# Side-chain substitutions in a minibinder against a VOC family protein

The target is a VOC family protein from Actinomycetes.

Target sequence: MTAVLAAVPVGDLDAAQHSYERLLGTSPSASPMPGLAQWDLGDGVLQIVLDADRAGGGLVTLMFDDLAAAAEAVRGRGIELEVAAGEVVSAVTRVLDPDGNAITLVEA

Starting minibinder: QKVRIKYFKFSDGKIYKAELRKLKGKKLYILYIYDEDNRLVAQAFVSKKGIFFEYPQNVDEDFAERFYYKAKELIKEFLQ

Predicted complex (target, then binder):
């Protein structure tokens, strides 16, 4: 699993962290400062940041070698999603976090 | 490899940073667009098959459409 470097704005850090832990299947790699949680995901980094004014307006894309397998694991953690085929990317699905930030999962 | 970067002023009067990266080992580019606060506000996967453009859920559709056409323009400039 590889992520684009992104700082995703959230309104409630604890609630968001629990949601991203379920999505990603792992705890944050670091919490460099209060109000920030970080996952090191191969060549990329995903951060969530407490920023109530911007919460829900964020964008992050996660890249997988095998999105079907990743989606099975995500479903096993209780998150519903449907994977679709794409032309530019091989497969894609999209989920929203608790604040409405867009999380796009792709197989490139 | 080298990251290609351009700054542009959009119709909203704000300055954005466009960053293009080639995905190692694939015939695929990724375009990232950041706002003045360095927040990711648009992304695209680019190949010979086309462009897969992504923007936040709560963005005005007219703004998103104009941004998409600007992104296409930038991609052409980066890759010519």
């Amino acid at each position: 699993m590889t992520a684009v470097l992104a700082a995703v704005p959230v309104g409630d850090l604890d609630a968001a962290q629990h949601s991203y832990e379920r999505l990603l299947g792992t705890s944050p790699s670091a919490s460099p400062m209060p109000g920030l949680a970080q996952w090191d995901l191969g060549d990329g980094v995903l951060q969530i940041v407490l920023d109530a004014d911007r919460a829900g307006g964020g964008l992050v894309t996660l890249m997988f070698d095998d999105l079907a397998a990743a989606a099975e694991a995500v479903r096993g953690r209780g998150i519903e999603l449907e994977v679709a085929a794409g032309e530019v990317v091989s497969a894609v699905t999209r989920v929203l976090d608790p604040d409405g930030n867009a999380i796009t999962l792709v197989e490139a | 490899q080298k990251v290609r970067i351009k700054y542009f002023k959009f119709s909203d009067g704000k300055i954005y940073k466009a960053e293009l990266r080639k995905l190692k080992g694939k015939k695929l580019y990724i375009l990232y667009i950041y706002d003045e606060d360095n927040r990711l506000v648009a992304q695209a996967f680019v190949s010979k098959k086309g462009i897969f453009f992504e923007y936040p859920q709560n963005v005005d559709e007219d703004f998103a459409e104009r941004f998409y056409y600007k992104a296409k323009e930038l991609i052409k400039e980066f890759l010519q």

All structures here are predicted, and each effect comes from comparing computed models of the complex rather than from measurement.

## Facing the target's Leu96 and Thr61

Step 1 makes Q57N, and in its presence predicted binding appears enhanced. Gln57 lies in a binder loop and rests against the target's Leu96, as does Asn57. A shorter, less flexible amide may suit this spot, but the unchanged contact does not explain the gain. The variant becomes the parent sequence, the best design so far and the basis for further substitutions.

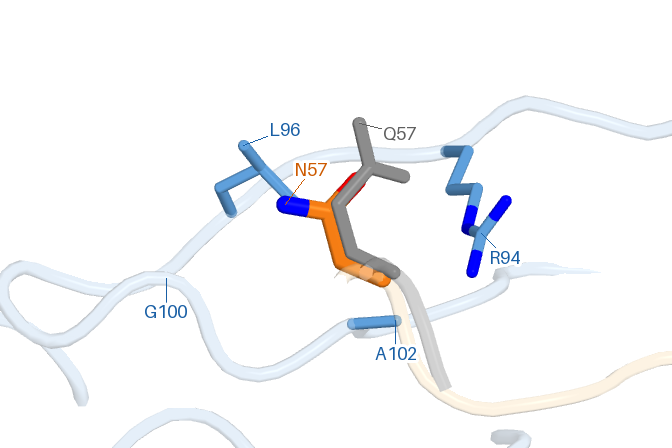
Q57N near the target's Arg94, Leu96 and Ala102, with the old side chain in gray, the new one in orange and target residues in blue. Only one of the repeated predictions is pictured each time, with dashes for its possible hydrogen bonds; the discussion ignores those that don't recur across predictions.

Step 2 assesses Q43R with F52M, and this variant is predicted to bind far less strongly than the parent sequence. Both positions lie on binder strands. Gln43 hydrogen-bonds to the target's Thr61, while Phe52 covers its Val88, Val89 and Val92. The variant cannot be placed reliably on the target, so its contacts are unknown. Arginine may be too long for the Thr61 site, or flexible methionine may be a poor replacement for a flat ring among the valines. Neither substitution is kept.

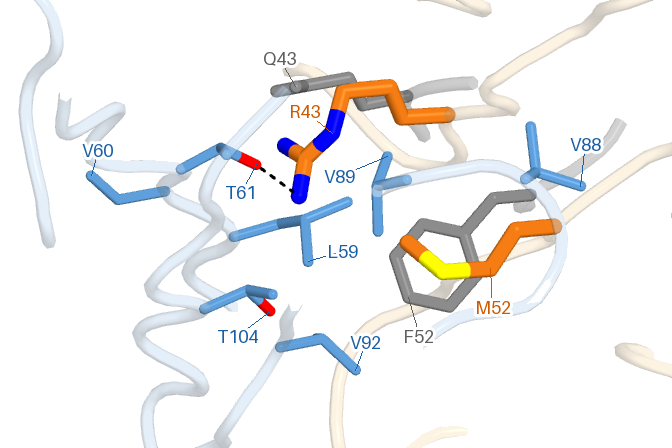
Q43R and F52M, shown with the target's Thr61, Val88, Val89 and Val92.

In step 3, L40T with F45Y is expected to weaken binding sharply. In a binder loop, Thr40 still meets the target's Leu59, as Leu40 does, but offers less nonpolar surface. On the neighboring strand, Phe45 lies against the target's Thr61, Met63, Val89 and Val106. Tyr45 loses Met63 and adds a hydrogen bond to Thr61, and the binder's Gln43 now reaches Leu59. Placing hydroxyl groups against a largely hydrophobic surface may cost more than the new bond returns, though the two effects cannot be separated. The parent sequence stays.

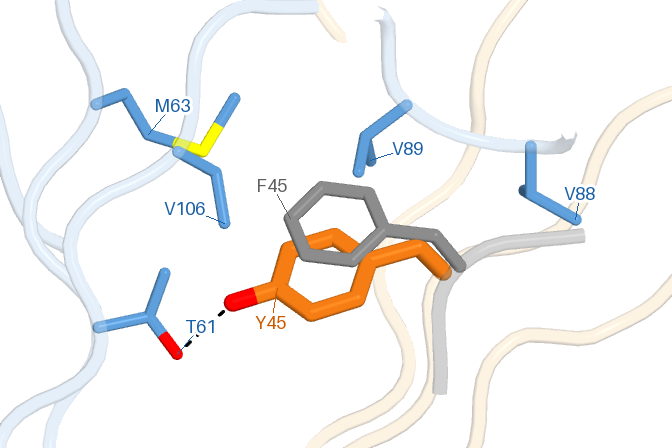
F45Y beside the target's Thr61, Met63, Val89 and Val106.

## The loops around the target's Arg54

Step 4 pairs D35Y with N57M, and the change seems to hurt predicted binding badly. Met57 extends beyond the target's Leu96 to its Arg94 and Ala102, and the binder's Pro56 picks up the target's Leu59. However, Asp35 forms a salt bridge with the target's Arg54, whereas Tyr35 finds no lasting partner. In the same binder loop, Asp37 stops resting against Arg54, and Arg39 loses its salt bridge to the target's Asp51. Disruption of this charged network is a plausible cause, although Met57 may share responsibility. Both substitutions are dropped.

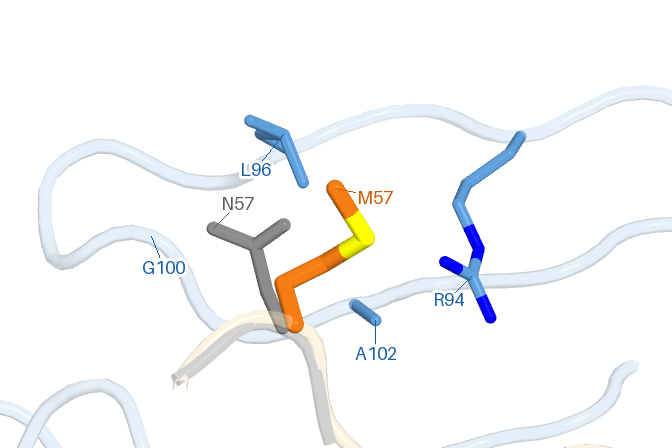
N57M among the target's Arg94, Leu96, Gly100 and Ala102.

Step 5 introduces R39W and V59M, and in their presence modelled binding appears enhanced. The binder's Arg39 pairs with the target's Asp51, but it also lies against the like-charged Arg54. Trp39 gives up the salt bridge, removes that repulsion and spreads its indole over the target's Ala7, Val8, Pro9 and Val49 while still touching Arg54. Elsewhere in the binder, Pro56 gains the target's Leu59, and Asp37 loses its close packing with Arg54.

Binder loop position 59 has no consistent target contact as either valine or methionine. Covering the hydrophobic patch is therefore the likelier source of the gain, though an indirect contribution from V59M remains possible. Both substitutions enter the parent sequence.

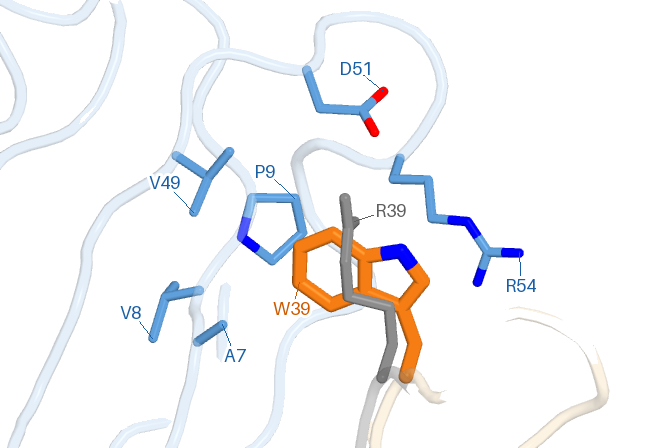
R39W with the target's Ala7, Val8, Pro9, Val49, Asp51 and Arg54.

Step 6 assesses W39Y with K49D, a variant predicted to bind about as strongly as the parent sequence. Tyr39 retains the target's Ala7, Pro9 and Arg54, lets go of Val8 and Val49, and hydrogen-bonds to Asp51. The polar bond may compensate for the smaller ring. Binder loop residue 49 only grazes the target's Glu87 and Val88 as either lysine or aspartate, which may be why reversing its charge is tolerated. The parent sequence keeps Trp39 and Lys49.

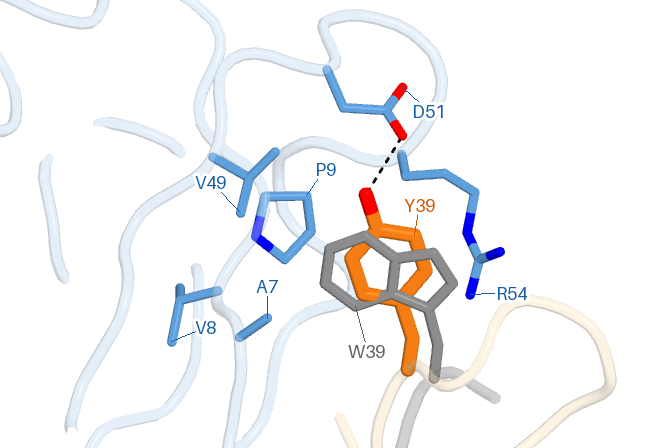
W39Y in relation to the target's Ala7, Pro9, Val49, Asp51 and Arg54.

## Across the target's Met63, Val88 and Arg94

In step 7, F45A is expected to leave binding about as it is. The binder loses the ring that touches the target's Thr61, Met63, Val89 and Val106, and Ala45 merely brushes Val88 and Val89. The binder's Glu54 gains a hydrogen bond to Thr61, which may offset some of the loss. Even so, the contacts do not fully explain this tolerance, and they overstate how much the prediction depends on Phe45. Losing the Met63 contact is thus unlikely to account for step 3 by itself. The parent sequence retains Phe45.

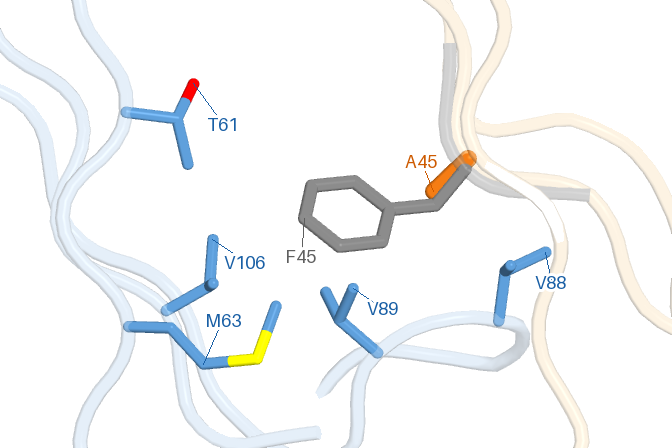
F45A opposite the target's Thr61, Met63, Val88, Val89 and Val106.

The L23I change of step 8 seems to do little to predicted binding. This binder loop position leans on the target's Met63 with either side chain, and the binder's Lys49 moves against the target's Glu87. Leucine and isoleucine have the same size and similar hydrophobicity, so the site probably cares little where the chain branches. The substitution is not adopted.

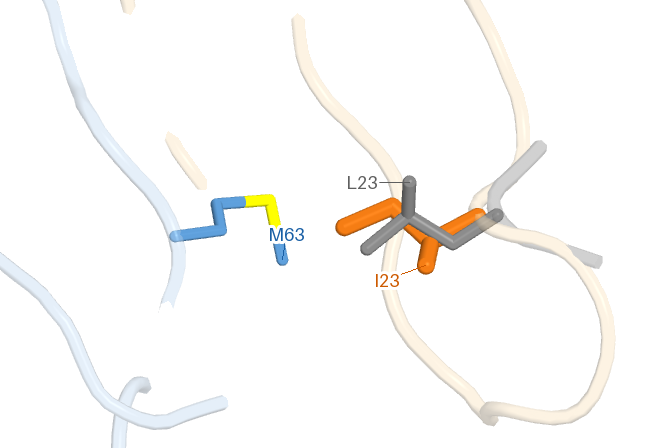
L23I next to the target's Met63.

Step 9 makes Y55L, and in its presence computed binding appears essentially unaffected. In the parent sequence, the binder's loop residue Tyr55 has only glancing contact with the target's Leu59 and Arg94. Leu55 makes a backbone hydrogen bond to Arg94, a bond that Tyr55 also makes in the starting model and that needs no particular side chain. The binder's Asn58 settles against the target's Gly56, while its Leu23 slips off Met63. The aromatic ring appears dispensable, but with no gain, Tyr55 stays.

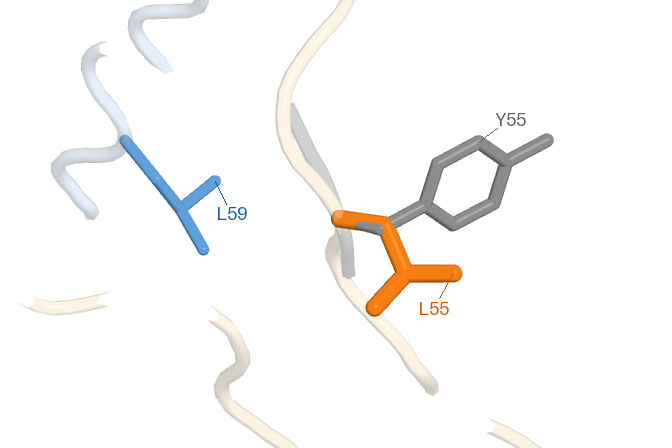
Y55L close to the target's Leu59.

Step 10 assesses Y32D with V46S, and the variant is predicted to bind more strongly than the parent sequence. Both positions are on binder strands. Tyr32 touches the target's Val4, whereas Asp32 has no persistent partner, and residue 46 skims the target's Val88 as either valine or serine. The new contacts arise elsewhere: the binder's Glu54 forms a salt bridge with the target's Arg94, and its Lys49 lies against Glu87. A small adjustment in how the binder sits could explain the gain, but neither substitution can be credited alone. Both join the parent sequence.

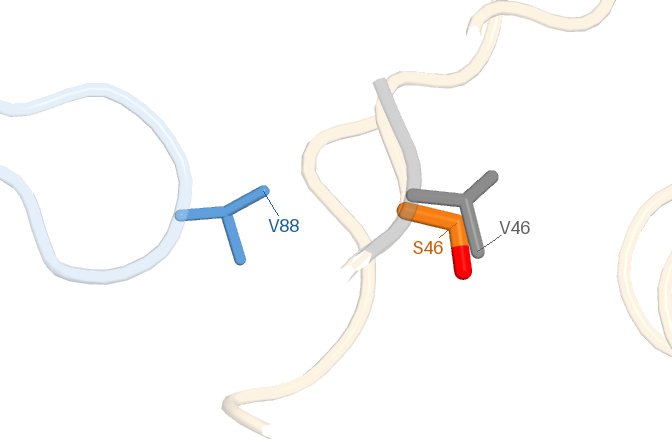
V46S near the target's Val88.

In step 11, L23I is tried on the updated parent sequence and is expected to leave binding as it is. The binder's Ile23 preserves the contact that Leu23 makes with the target's Met63. This agrees with step 8 and suggests that either aliphatic side chain serves. Leu23 remains.

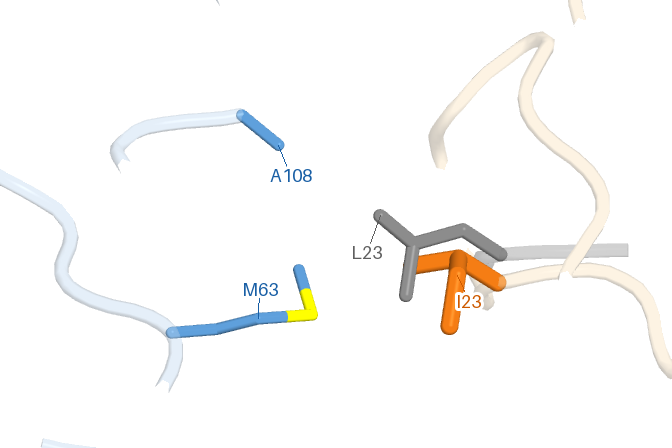
L23I with the target's Met63 and Ala108.

The L28I change of step 12 seems to make no real difference to modelled binding. Leu28, on a binder strand, is only just within reach of the target's Val88 and Ala108. Ile28 sits more firmly against Ala108, but alanine offers little surface to bury, which may explain the lack of benefit. The parent sequence is unchanged.

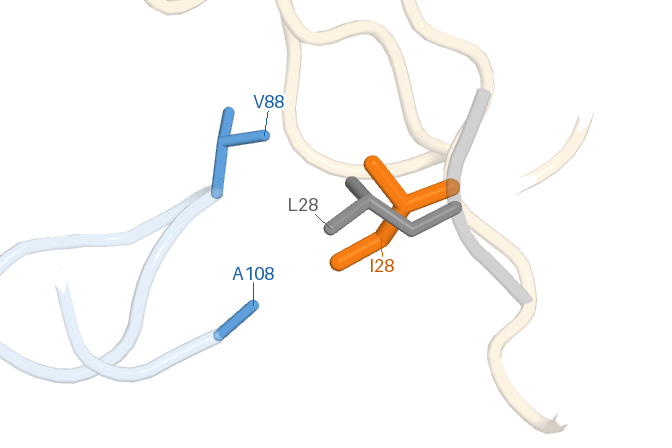
L28I alongside the target's Val88 and Ala108.

## The target's arginines, Gly56 and Ala108

Step 13 combines W39K with E54D, and in their presence predicted binding appears greatly diminished. The binder's Lys39 abandons the target's Ala7, Val8, Pro9 and Val49 and puts a positive charge back beside Arg54. Unlike the original Arg39, it makes no salt bridge to Asp51.

On a binder strand, Asp54 preserves what Glu54 does at the target's Leu59 and Arg94, along with the hydrogen bond to Thr104. The shorter chain no longer packs closely with Thr104, however, and the binder's Phe52 loses the target's Val89. Steps 5 and 6 make the missing ring at position 39 a likely cause, though E54D may add to the loss. Neither substitution is retained.

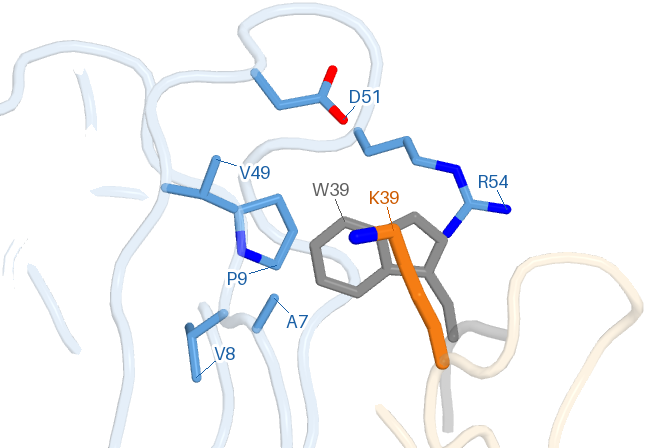
W39K facing the target's Ala7, Val8, Pro9, Val49, Asp51 and Arg54.

Step 14 assesses K26V with N58H, a variant predicted to bind less strongly than the parent sequence. Both are in binder loops. Lys26 lies along the target's Ala108 and hydrogen-bonds to its backbone, while Val26, short and nonpolar, makes no stable contact. Asn58 hydrogen-bonds to the backbone of the target's Gly56, whereas His58 only skirts Gly56, Asp99 and Gly100. Each substitution removes a bond to the target's main chain, so either could contribute. The pair is set aside.

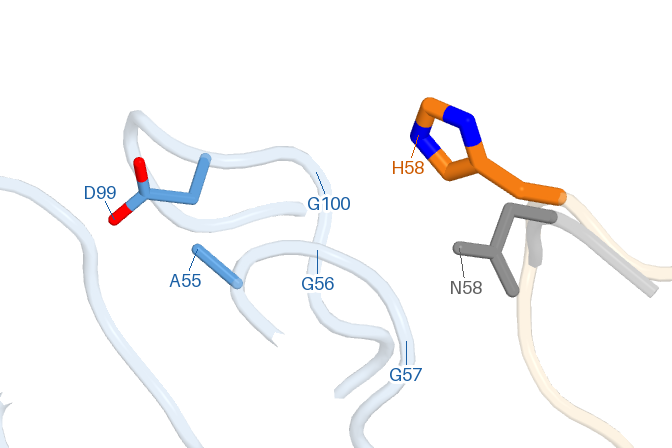
N58H near the target's Gly56, Asp99 and Gly100.

In step 15, L28N with N58L is expected to weaken binding severely. The binder's Leu58 has no side-chain donor or acceptor and is left in faint contact with the target's Gly56. Asn28 touches the target's Met63 and Ala108 only lightly, much as Leu28 grazes Val88 and Ala108. Other binder residues lose their hold too: Lys26 its hydrogen bond to Ala108, Asp37 its salt bridge to Arg54, and Phe45 its contact with Val89. Such scattered losses suggest a shifted binder, perhaps because a polar residue unsettles the strand at position 28 or because the loop at position 58 comes free. The parent sequence stands.

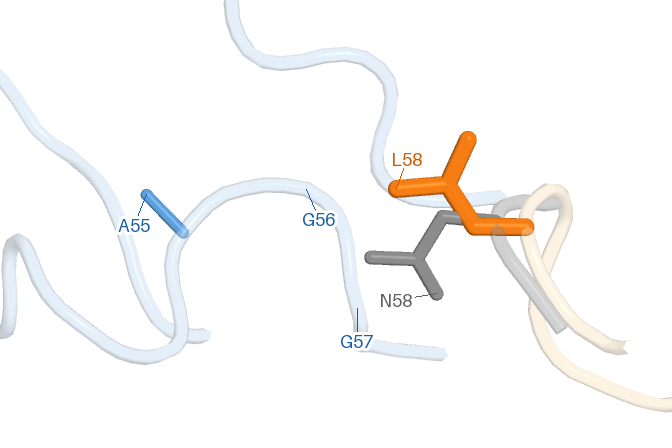
N58L beside the target's Ala55, Gly56 and Gly57.

## The rim of the interface and the target's Thr61

Step 16 pairs L23I with E36K, and the change seems to leave predicted binding about the same. Here the binder's Ile23 touches the target's Met63 more lightly than Leu23 does. Binder loop position 36 has no settled target contact with either charge, so it is probably less sensitive than its neighbors Asp35 and Asp37, which engage the target's Arg54. Neither substitution is carried forward.

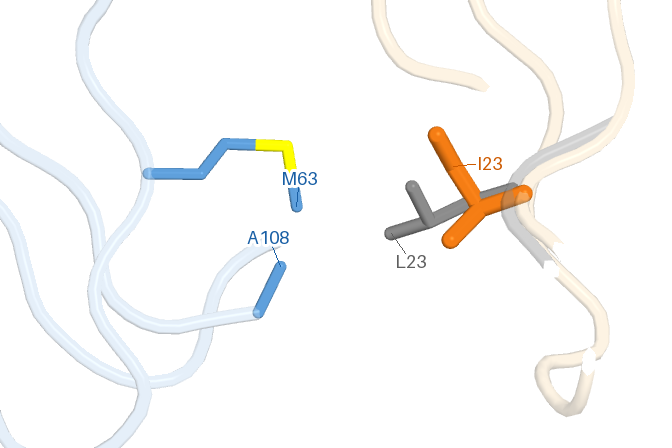
L23I, shown with the target's Met63 and Ala108.

Step 17 makes R21Q, and in its presence computed binding appears unaffected. Neither arginine nor glutamine at this binder strand position makes sustained contact with the target, so there is presumably little for the lost charge to disturb. Arg21 stays.

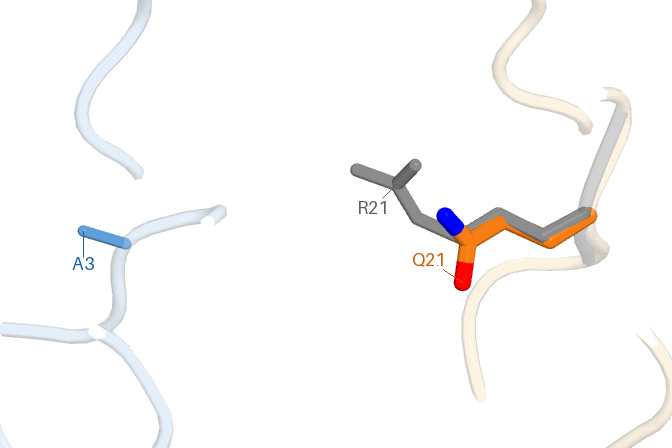
R21Q and the target's Ala3.

Step 18 assesses Q43E with I51Y, and the variant is predicted to bind about as strongly as the parent sequence. The binder's Glu43 keeps the hydrogen bond that Gln43 makes to the target's Thr61, plausibly because it has the same reach and can also accept a bond from a hydroxyl. On the adjacent binder strand, position 51 stays at the fringe of the target's Val88 as either isoleucine or tyrosine. The substitutions are not kept.

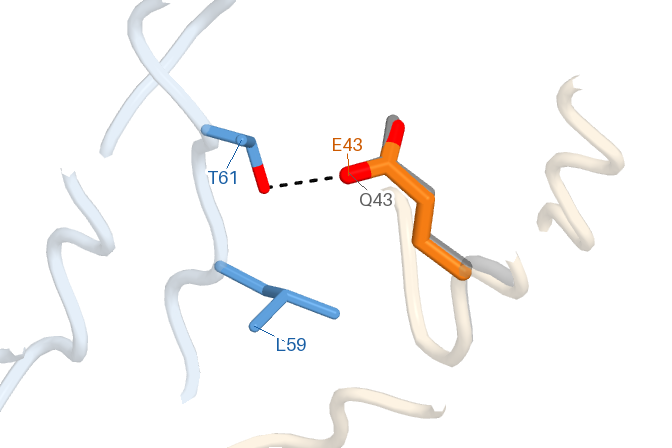
Q43E with the target's Leu59 and Thr61.

## What this target wants from a binder

The best design is the parent sequence established in step 10, carrying Y32D, R39W, V46S, Q57N and V59M. Its interface is modelled with confidence, and it is predicted to bind far better than the starting minibinder.

Final sequence: QKVRIKYFKFSDGKIYKAELRKLKGKKLYILDIYDEDNWLVAQAFSSKKGIFFEYPNNMDEDFAERFYYKAKELIKEFLQ

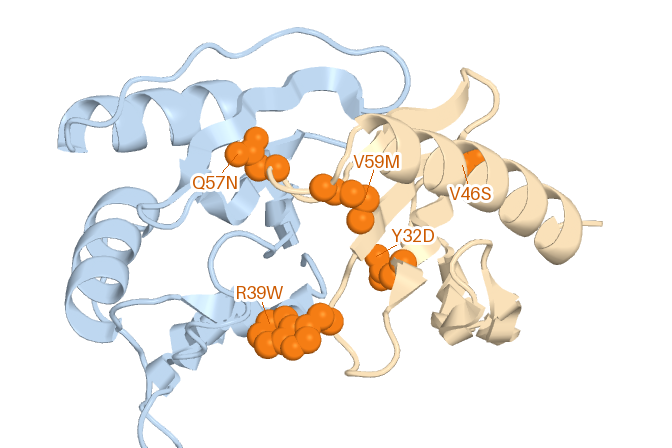
The final complex, with the target in pale blue, the binder in pale orange and the side chains that differ from the start as orange spheres.

The predictions favor an aromatic side chain at binder position 39, over the target's patch around Ala7 and Pro9. Tryptophan and tyrosine both serve. Beside it, Asp35 and Asp37 complement the target's Arg54.

Across the target's strands, the favored design places Phe52 on Val88, Val89, Val92 and Thr104, Leu40 on Leu59, and Leu23 and Ile30 on Met63. It uses glutamine at position 43 to hydrogen-bond to Thr61, where glutamate also fits, and Glu54 to engage Arg94 and Thr104. At the edges, Lys26 and Asn58 bond to the target's backbone at Ala108 and Gly56, and asparagine is preferred to glutamine at position 57, against Leu96. Apart from that last preference, most of these assignments rest on modelled contacts or paired substitutions.

There is latitude at binder positions 21, 36, 49, 51 and 55, and isoleucine can replace leucine at 23 or 28. Even Phe45 can shrink to alanine despite its broad contact. The predictions disfavor variants that set a positive charge beside the target's Arg54, remove the Asp35 salt bridge or give up the hydrogen bonds at the edges. They also argue against the pairing of Arg43 with Met52, and against adding hydroxyl groups at positions 40 and 45 together, where the target's surface is largely nonpolar.